# A nanobody against ribosomal protein bS16

The starting design was a 126-residue nanobody (VHH) modelled against bS16, a protein of the small ribosomal subunit. Every effect on binding described here, however reasonable, is a prediction: structures and outcomes alike were computed, not measured.

Target sequence: MVVIRLSRRGAKNRPFYGVMVADHRMPRDGRFIEQVGYYDPRAEKAPISLKMDRIEHWQKLGAKPSDTVGNLIKRFRAIQPAA

Starting nanobody: EVQLVESGGGVVQPGGSLRLSCAASGFSISSGVMYWYRQAAGIERELIASISSYGFTDYVDSVKGRFTISRDNSENTMYLQMNSLRAEDTGLYYCAKLLQYDGFYYLYGNNADLVWGQGTLVTVSS

Residues are numbered sequentially along each chain, not by an antibody scheme. The binder's CDR3 loop lay along a target strand, its Tyr105 and Leu107 making backbone hydrogen bonds with target Leu50 and Ile48. CDR2 met the target helix bearing Asp53, Glu56 and Lys60. Binder Tyr35, Tyr37 and Ser50 hydrogen-bonded to the target's backbone near its C-terminus, at Phe76, Ile79 and Arg77 respectively.

Each trial was compared with the baseline, the best design up to that point.

## 1. Tyr106Ser/Asn110Leu

Tyr106Ser/Asn110Leu ranked far below the starting design. Binder Tyr106 had rested against target Ala46 and Ser49, while Asn110 only grazed target Arg75, Ile79 and Gln80. The variant could not be placed reliably. Losing the ring's packing may have mattered, but either mutation could have been responsible.

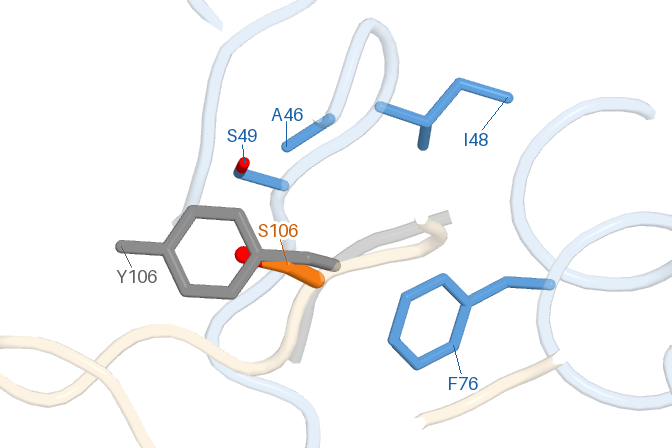
Tyr106Ser, with the old side chain in gray, the new one in orange, and target Ala46, Ile48, Ser49 and Phe76 in blue. Here and below, any dashes link polar atoms that lie close in one sampled model; only those that persist from model to model count as bonds in the text.

## 2. Tyr105Gln

Tyr105Gln was predicted to weaken binding greatly. The tyrosine had paired its backbone with target Leu50 and laid its ring against target Met52 and Phe76. No dependable pose emerged for the variant. Glutamine can make the same backbone bond, so its flexible, polar side chain was probably a poor match for this hydrophobic patch.

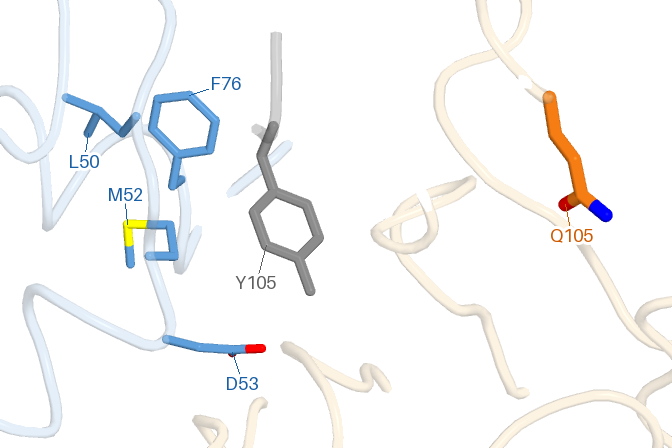
Tyr105Gln, overlaid on the baseline pose, with target Leu50, Met52, Asp53 and Phe76.

## 3. Ser31Arg/Tyr101Arg

Ser31Arg/Tyr101Arg scored below the baseline. Binder Ser31 had only brushed target Asp53, and binder Tyr101 had no lasting partner. An arginine near an aspartate might seem attractive, but the variant's placement was uncertain, and the sparse original contacts did not explain the decline.

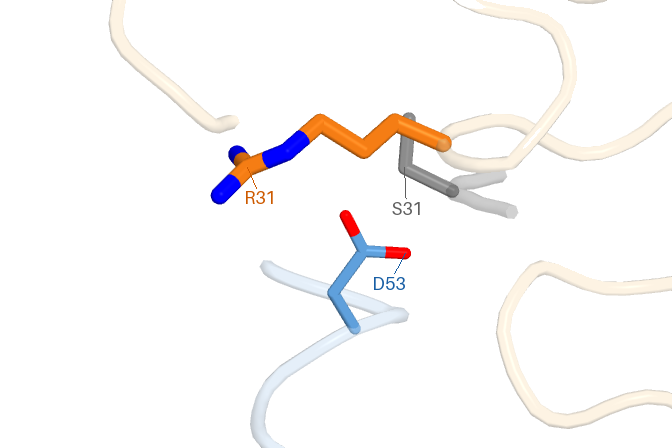
Ser31Arg beside target Asp53.

## 4. Tyr54Trp/Leu107Asn

With Tyr54Trp/Leu107Asn, the design ranked much lower. Binder Tyr54 had covered target Glu56, His57 and Lys60, and binder Leu107 had nestled among target Ile48, Arg75, Phe76 and Ile79. Burying an amide in that largely nonpolar site would probably be costly, though the bulkier tryptophan could also have interfered. The variant gave no trustworthy pose to distinguish these possibilities.

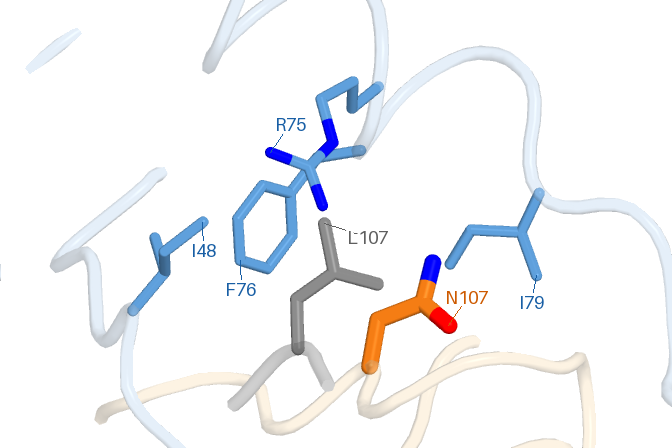
Leu107Asn, superimposed on the baseline pose, among target Ile48, Arg75, Phe76 and Ile79.

## 5. Phe104Leu/Tyr108Phe

Phe104Leu/Tyr108Phe was expected to hurt binding severely. Binder Phe104 had lain against target Tyr38, Ser49, Leu50 and Lys51, and binder Tyr108 against the target loop from Lys45 to Pro47. Both mutations were conservative, yet together they left no well-defined complex. The ring at 104, the hydroxyl at 108, or both apparently mattered.

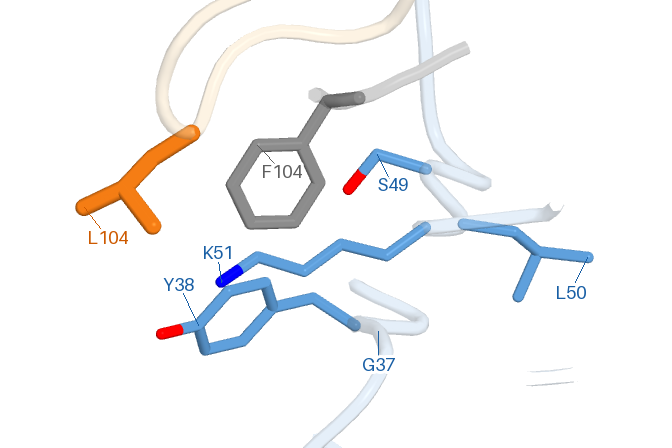
Phe104Leu, overlaid on the baseline pose, with target Tyr38, Ser49, Leu50 and Lys51.

## 6. Phe104Pro

Phe104Pro scored far below the baseline. It removed the ring that had spanned target Tyr38 and Ser49 through Lys51, and the binder's position became uncertain. Proline also restricts the backbone, so it may have disturbed the neighbouring strand pairing as well as giving up packing.

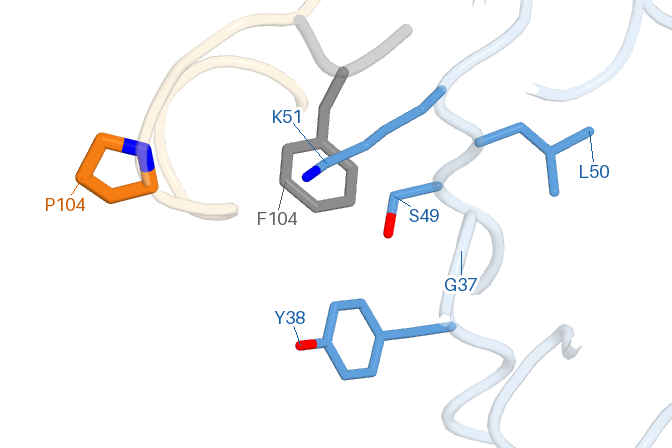
Phe104Pro, laid onto the baseline pose, near target Tyr38, Ser49, Leu50 and Lys51.

## 7. Ser31Asn/Val33Ile

Ser31Asn/Val33Ile ranked far higher and became the baseline. Binder Val33 had scarcely reached target Glu56 and Phe76, whereas isoleucine, one carbon larger, packed against target Met52. Binder Asn31 had no persistent contact. Nearby, binder Phe56 gained packing against target Lys60, and binder Ser53 lost its hydrogen bond to target Glu56. Better hydrophobic filling at 33 is the likelier explanation, although neither mutation was tested alone.

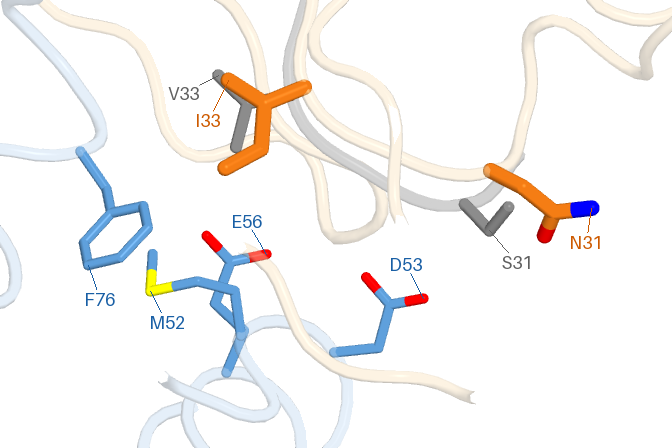
Val33Ile and Ser31Asn with target Met52, Asp53, Glu56 and Phe76.

## 8. Tyr105Met/Asn110Trp

Tyr105Met/Asn110Trp was predicted to weaken binding sharply, and no reliable pose was found. Methionine kept hydrophobic character but lacked the flat ring that had met target Met52 and Phe76. Tryptophan added bulk where asparagine had only skimmed the target. Either change may have spoiled the fit.

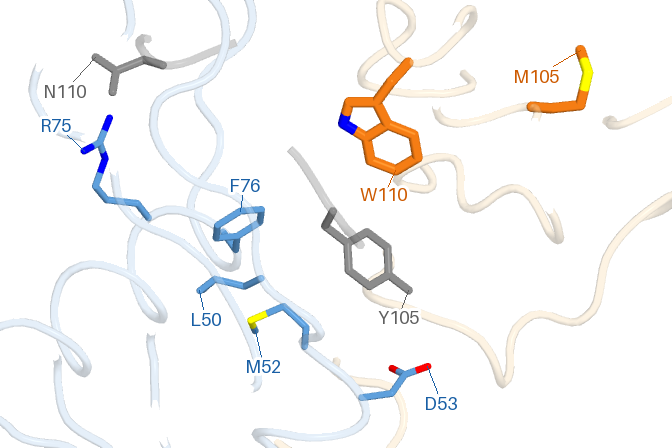
Tyr105Met and Asn110Trp, overlaid on the baseline pose, with target Leu50, Met52, Arg75 and Phe76.

## 9. Tyr54Val

Tyr54Val ranked lower than the baseline. The tyrosine had stretched across target Asp53, Glu56, His57 and Lys60. Valine reached only Glu56 and Lys60, although its backbone hydrogen-bonded to the latter, and binder Leu107 lost contact with target Ile79. A short, branched side chain seemed to cover too little of this helix.

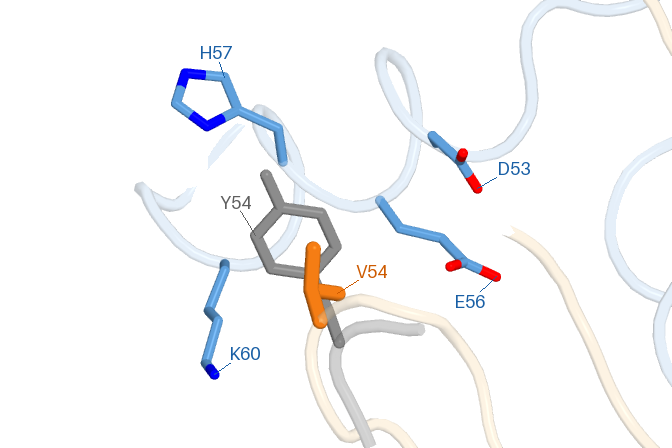
Tyr54Val facing target Asp53, Glu56, His57 and Lys60.

## 10. Gln100Lys/Tyr106Arg

Gln100Lys/Tyr106Arg was predicted to strengthen binding, and both mutations were carried forward. Binder Gln100 had lacked a stable partner, but lysine formed a salt bridge with target Asp53. Binder Arg106 kept the tyrosine's packing against target Ser49 and added hydrogen bonds to target Tyr38 and Ser49. Binder Tyr108 shifted from target Ala46 to Pro47, and binder Leu107 lost its packing against target Ile48. Both long, basic side chains had found polar partners, so either or both could have supplied the gain.

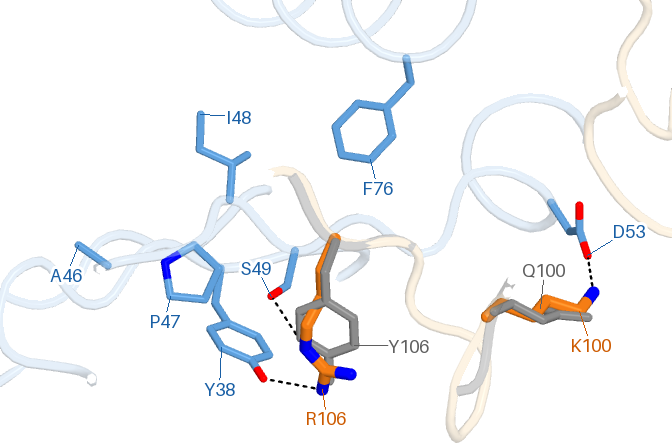
Tyr106Arg and Gln100Lys with target residues including Tyr38, Ser49 and Asp53.

## 11. Tyr54Trp/Asp58Leu

Tyr54Trp/Asp58Leu scored far below the new baseline. Binder Tyr54 had lain along the target helix from Asp53 to Lys60, while binder Asp58 had made only glancing contact with target Arg77. As in trial 4, a design carrying Trp54 could not be placed with confidence. That suggested a poor fit for the larger ring, but in both cases another mutation accompanied it.

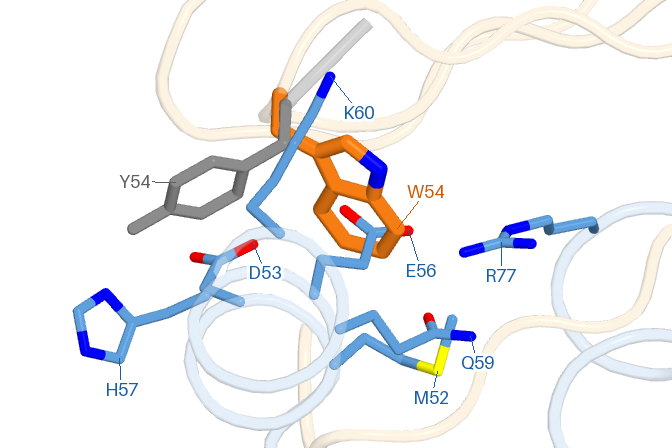
Tyr54Trp, superimposed on the baseline pose, with target Asp53, Glu56, His57 and Lys60.

## 12. Ser53Arg/Tyr105Phe

Ser53Arg/Tyr105Phe was expected to hurt binding greatly. Binder Arg53 leaned on target Asp53 without replacing the serine's hydrogen bond or forming a salt bridge. Binder Phe105 retained the backbone bond to target Leu50 and the packing against target Phe76, but no longer met target Met52. Binder Glu44, Leu47 and Tyr54 also lost interactions with target Ala83, Gln80 and Lys60, respectively. The interface appeared to loosen widely, with neither mutation isolated as the cause.

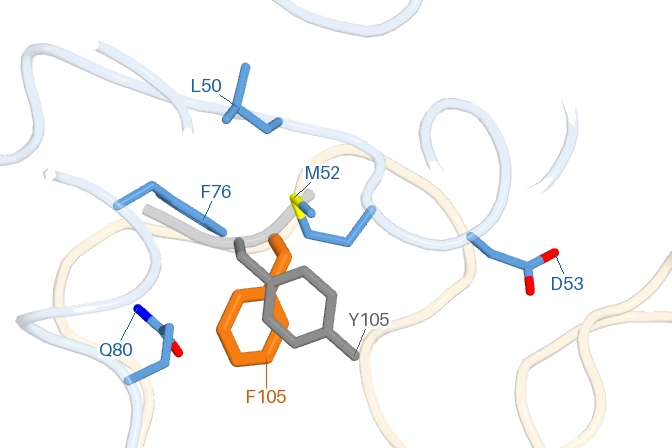
Tyr105Phe with target Leu50, Met52, Asp53 and Phe76.

## 13. Ile33Phe/Arg106Tyr

The Ile33Phe/Arg106Tyr variant ranked lower. Restoring tyrosine at 106 recovered packing against target Ala46 but gave up the hydrogen bonds to target Tyr38 and Ser49. Binder Phe33 reached target Glu56 as well as Met52. Elsewhere, binder Leu107 regained packing against target Ile48, while binder Tyr35 lost it against target Arg77. The added packing may not have repaid the lost hydrogen bonds, or phenylalanine may have crowded its neighbours.

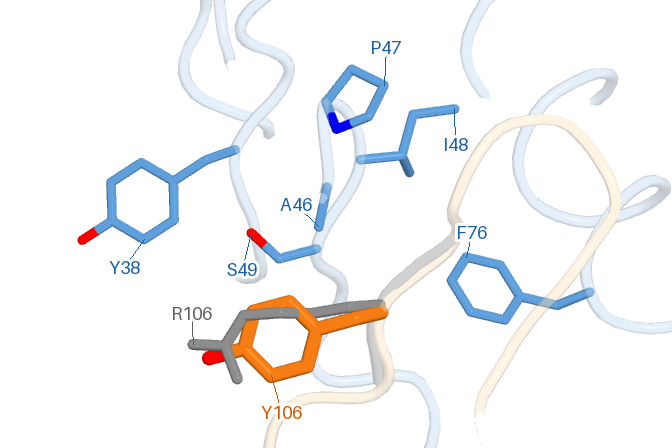
Arg106Tyr near target Tyr38, Ala46, Ile48 and Ser49.

## 14. Leu98Phe

Leu98Phe scored above the baseline and was kept. In the baseline, the leucine had packed only against target Ile79, whereas phenylalanine reached both Ile79 and target Phe76. Binder Tyr105 also gained a hydrogen bond to target Asp53. This gain belonged to a single mutation, probably because the larger ring filled out the hydrophobic contact.

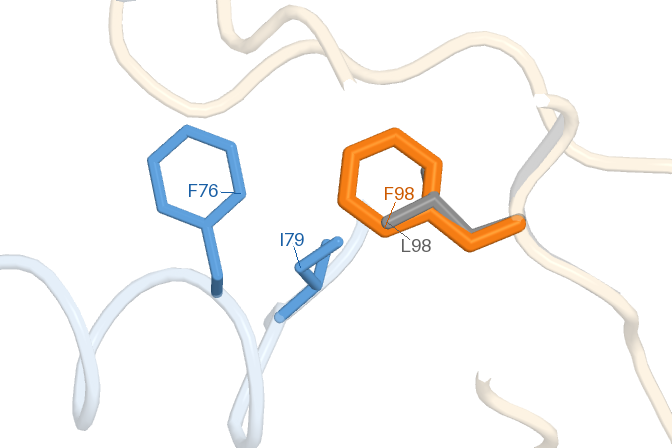
Leu98Phe beside target Phe76 and Ile79.

## 15. Tyr108Gly/Ala112Phe

For Tyr108Gly/Ala112Phe, much weaker binding was predicted. Binder Tyr108 had rested on target Lys45 and Pro47, and binder Ala112 on target Ile79. The variant had no convincing pose. Glycine removed the ring and may have loosened CDR3, while phenylalanine may have been too large for the alanine's place.

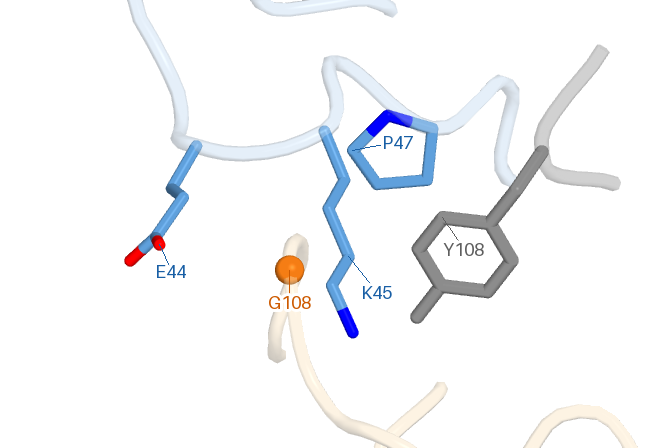
Tyr108Gly, laid onto the baseline pose, with target Glu44, Lys45 and Pro47.

## 16. Tyr35Leu/Tyr54Arg

Tyr35Leu/Tyr54Arg ranked below the baseline. Binder Leu35 still touched target Ile79 but lost the tyrosine's hydrogen bond to the backbone of target Phe76 and its packing against target Arg77. Binder Arg54 packed against target Glu56 and His57, but no longer Asp53 or Lys60, and its backbone hydrogen bond moved from Glu56 to Lys60. It also came close to the target's own Arg54. Binder Phe56 lost contact with target Gln59, and binder Arg106 its hydrogen bond to target Tyr38. Charge repulsion and lost contacts may both have contributed.

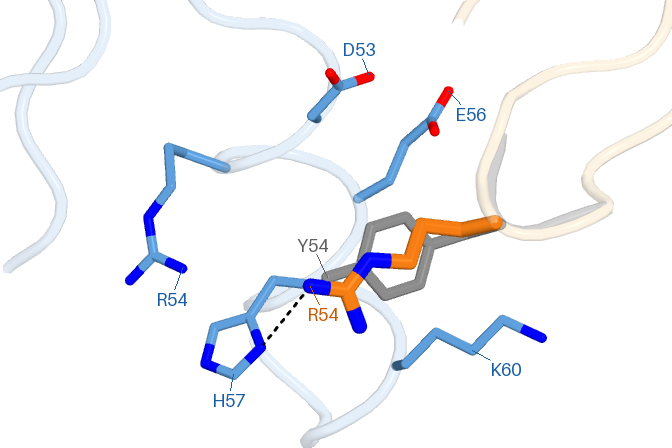
Tyr54Arg with target Asp53, Arg54, Glu56, His57 and Lys60.

## 17. Arg106Ser/Asn110Lys

Arg106Ser/Asn110Lys scored far below the baseline, and its pose was unresolved. Serine was probably too short to reproduce the arginine's hydrogen bonds to target Tyr38 and Ser49, while lysine put a positive charge at a position bordering target Arg75. As in trial 1, positions 106 and 110 changed together, so their effects could not be separated.

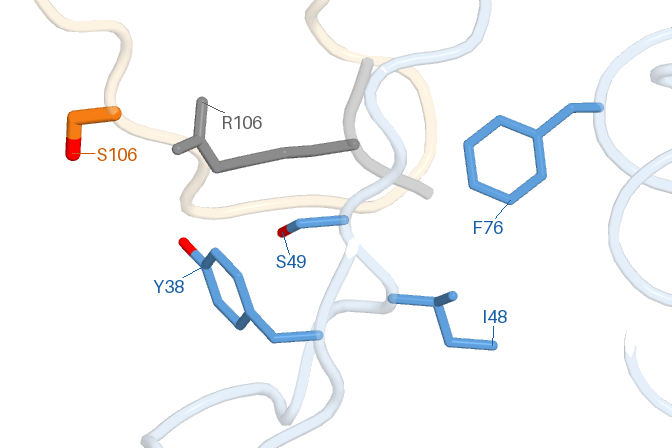
Arg106Ser, overlaid on the baseline pose, with target Tyr38, Ile48, Ser49 and Phe76.

## The final design

The best design came from trial 14. It carried Ser31Asn/Val33Ile/Leu98Phe/Gln100Lys/Tyr106Arg, ranked far above the start, and had a confidently predicted interface.

Final nanobody: EVQLVESGGGVVQPGGSLRLSCAASGFSISNGIMYWYRQAAGIERELIASISSYGFTDYVDSVKGRFTISRDNSENTMYLQMNSLRAEDTGLYYCAKFLKYDGFYRLYGNNADLVWGQGTLVTVSS

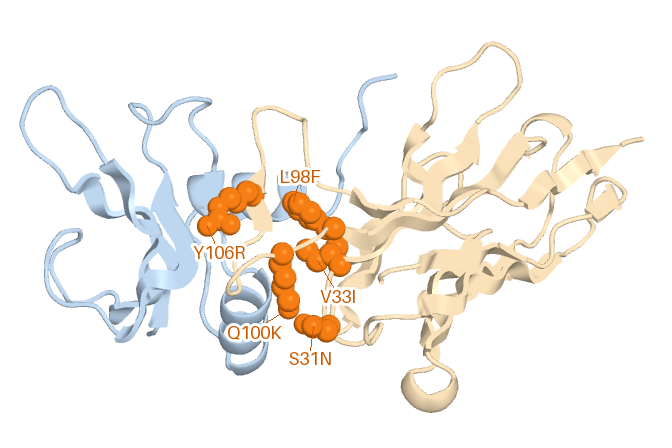
The whole final complex, with the target in pale blue, the binder in pale orange, and side chains that differ from the start as orange spheres.

## What bS16 wants from a binder

The predictions favored a CDR3 paired backbone to backbone with target Ile48 and Leu50, presenting binder Phe104, Tyr105, Leu107 and Tyr108. The hydrophobic surface formed by target Met52, Phe76 and Ile79 was best covered when the binder also had isoleucine at 33 and an aromatic phenylalanine at 98.

Around this core, they favored well-placed polar groups: binder Lys100 and Ser53 for target Asp53, binder Arg106 for target Tyr38 and Ser49, and binder Tyr35 for the backbone of target Phe76. Binder Tyr54 and Phe56 supplied broad rings along the helix bearing target Glu56. Of the retained mutations, only Leu98Phe was tested alone.

The clearest changes to avoid in the binder were proline at 104, glutamine at 105 and valine at 54, each predicted to weaken binding by itself. Less certainly, because they came in pairs, the predictions disfavored tryptophan or arginine at 54, serine at 106, asparagine at 107, glycine at 108, and replacement of Asn110. Even conservative changes to the aromatic residues at 104, 105 and 108 appeared only in designs that ranked far lower.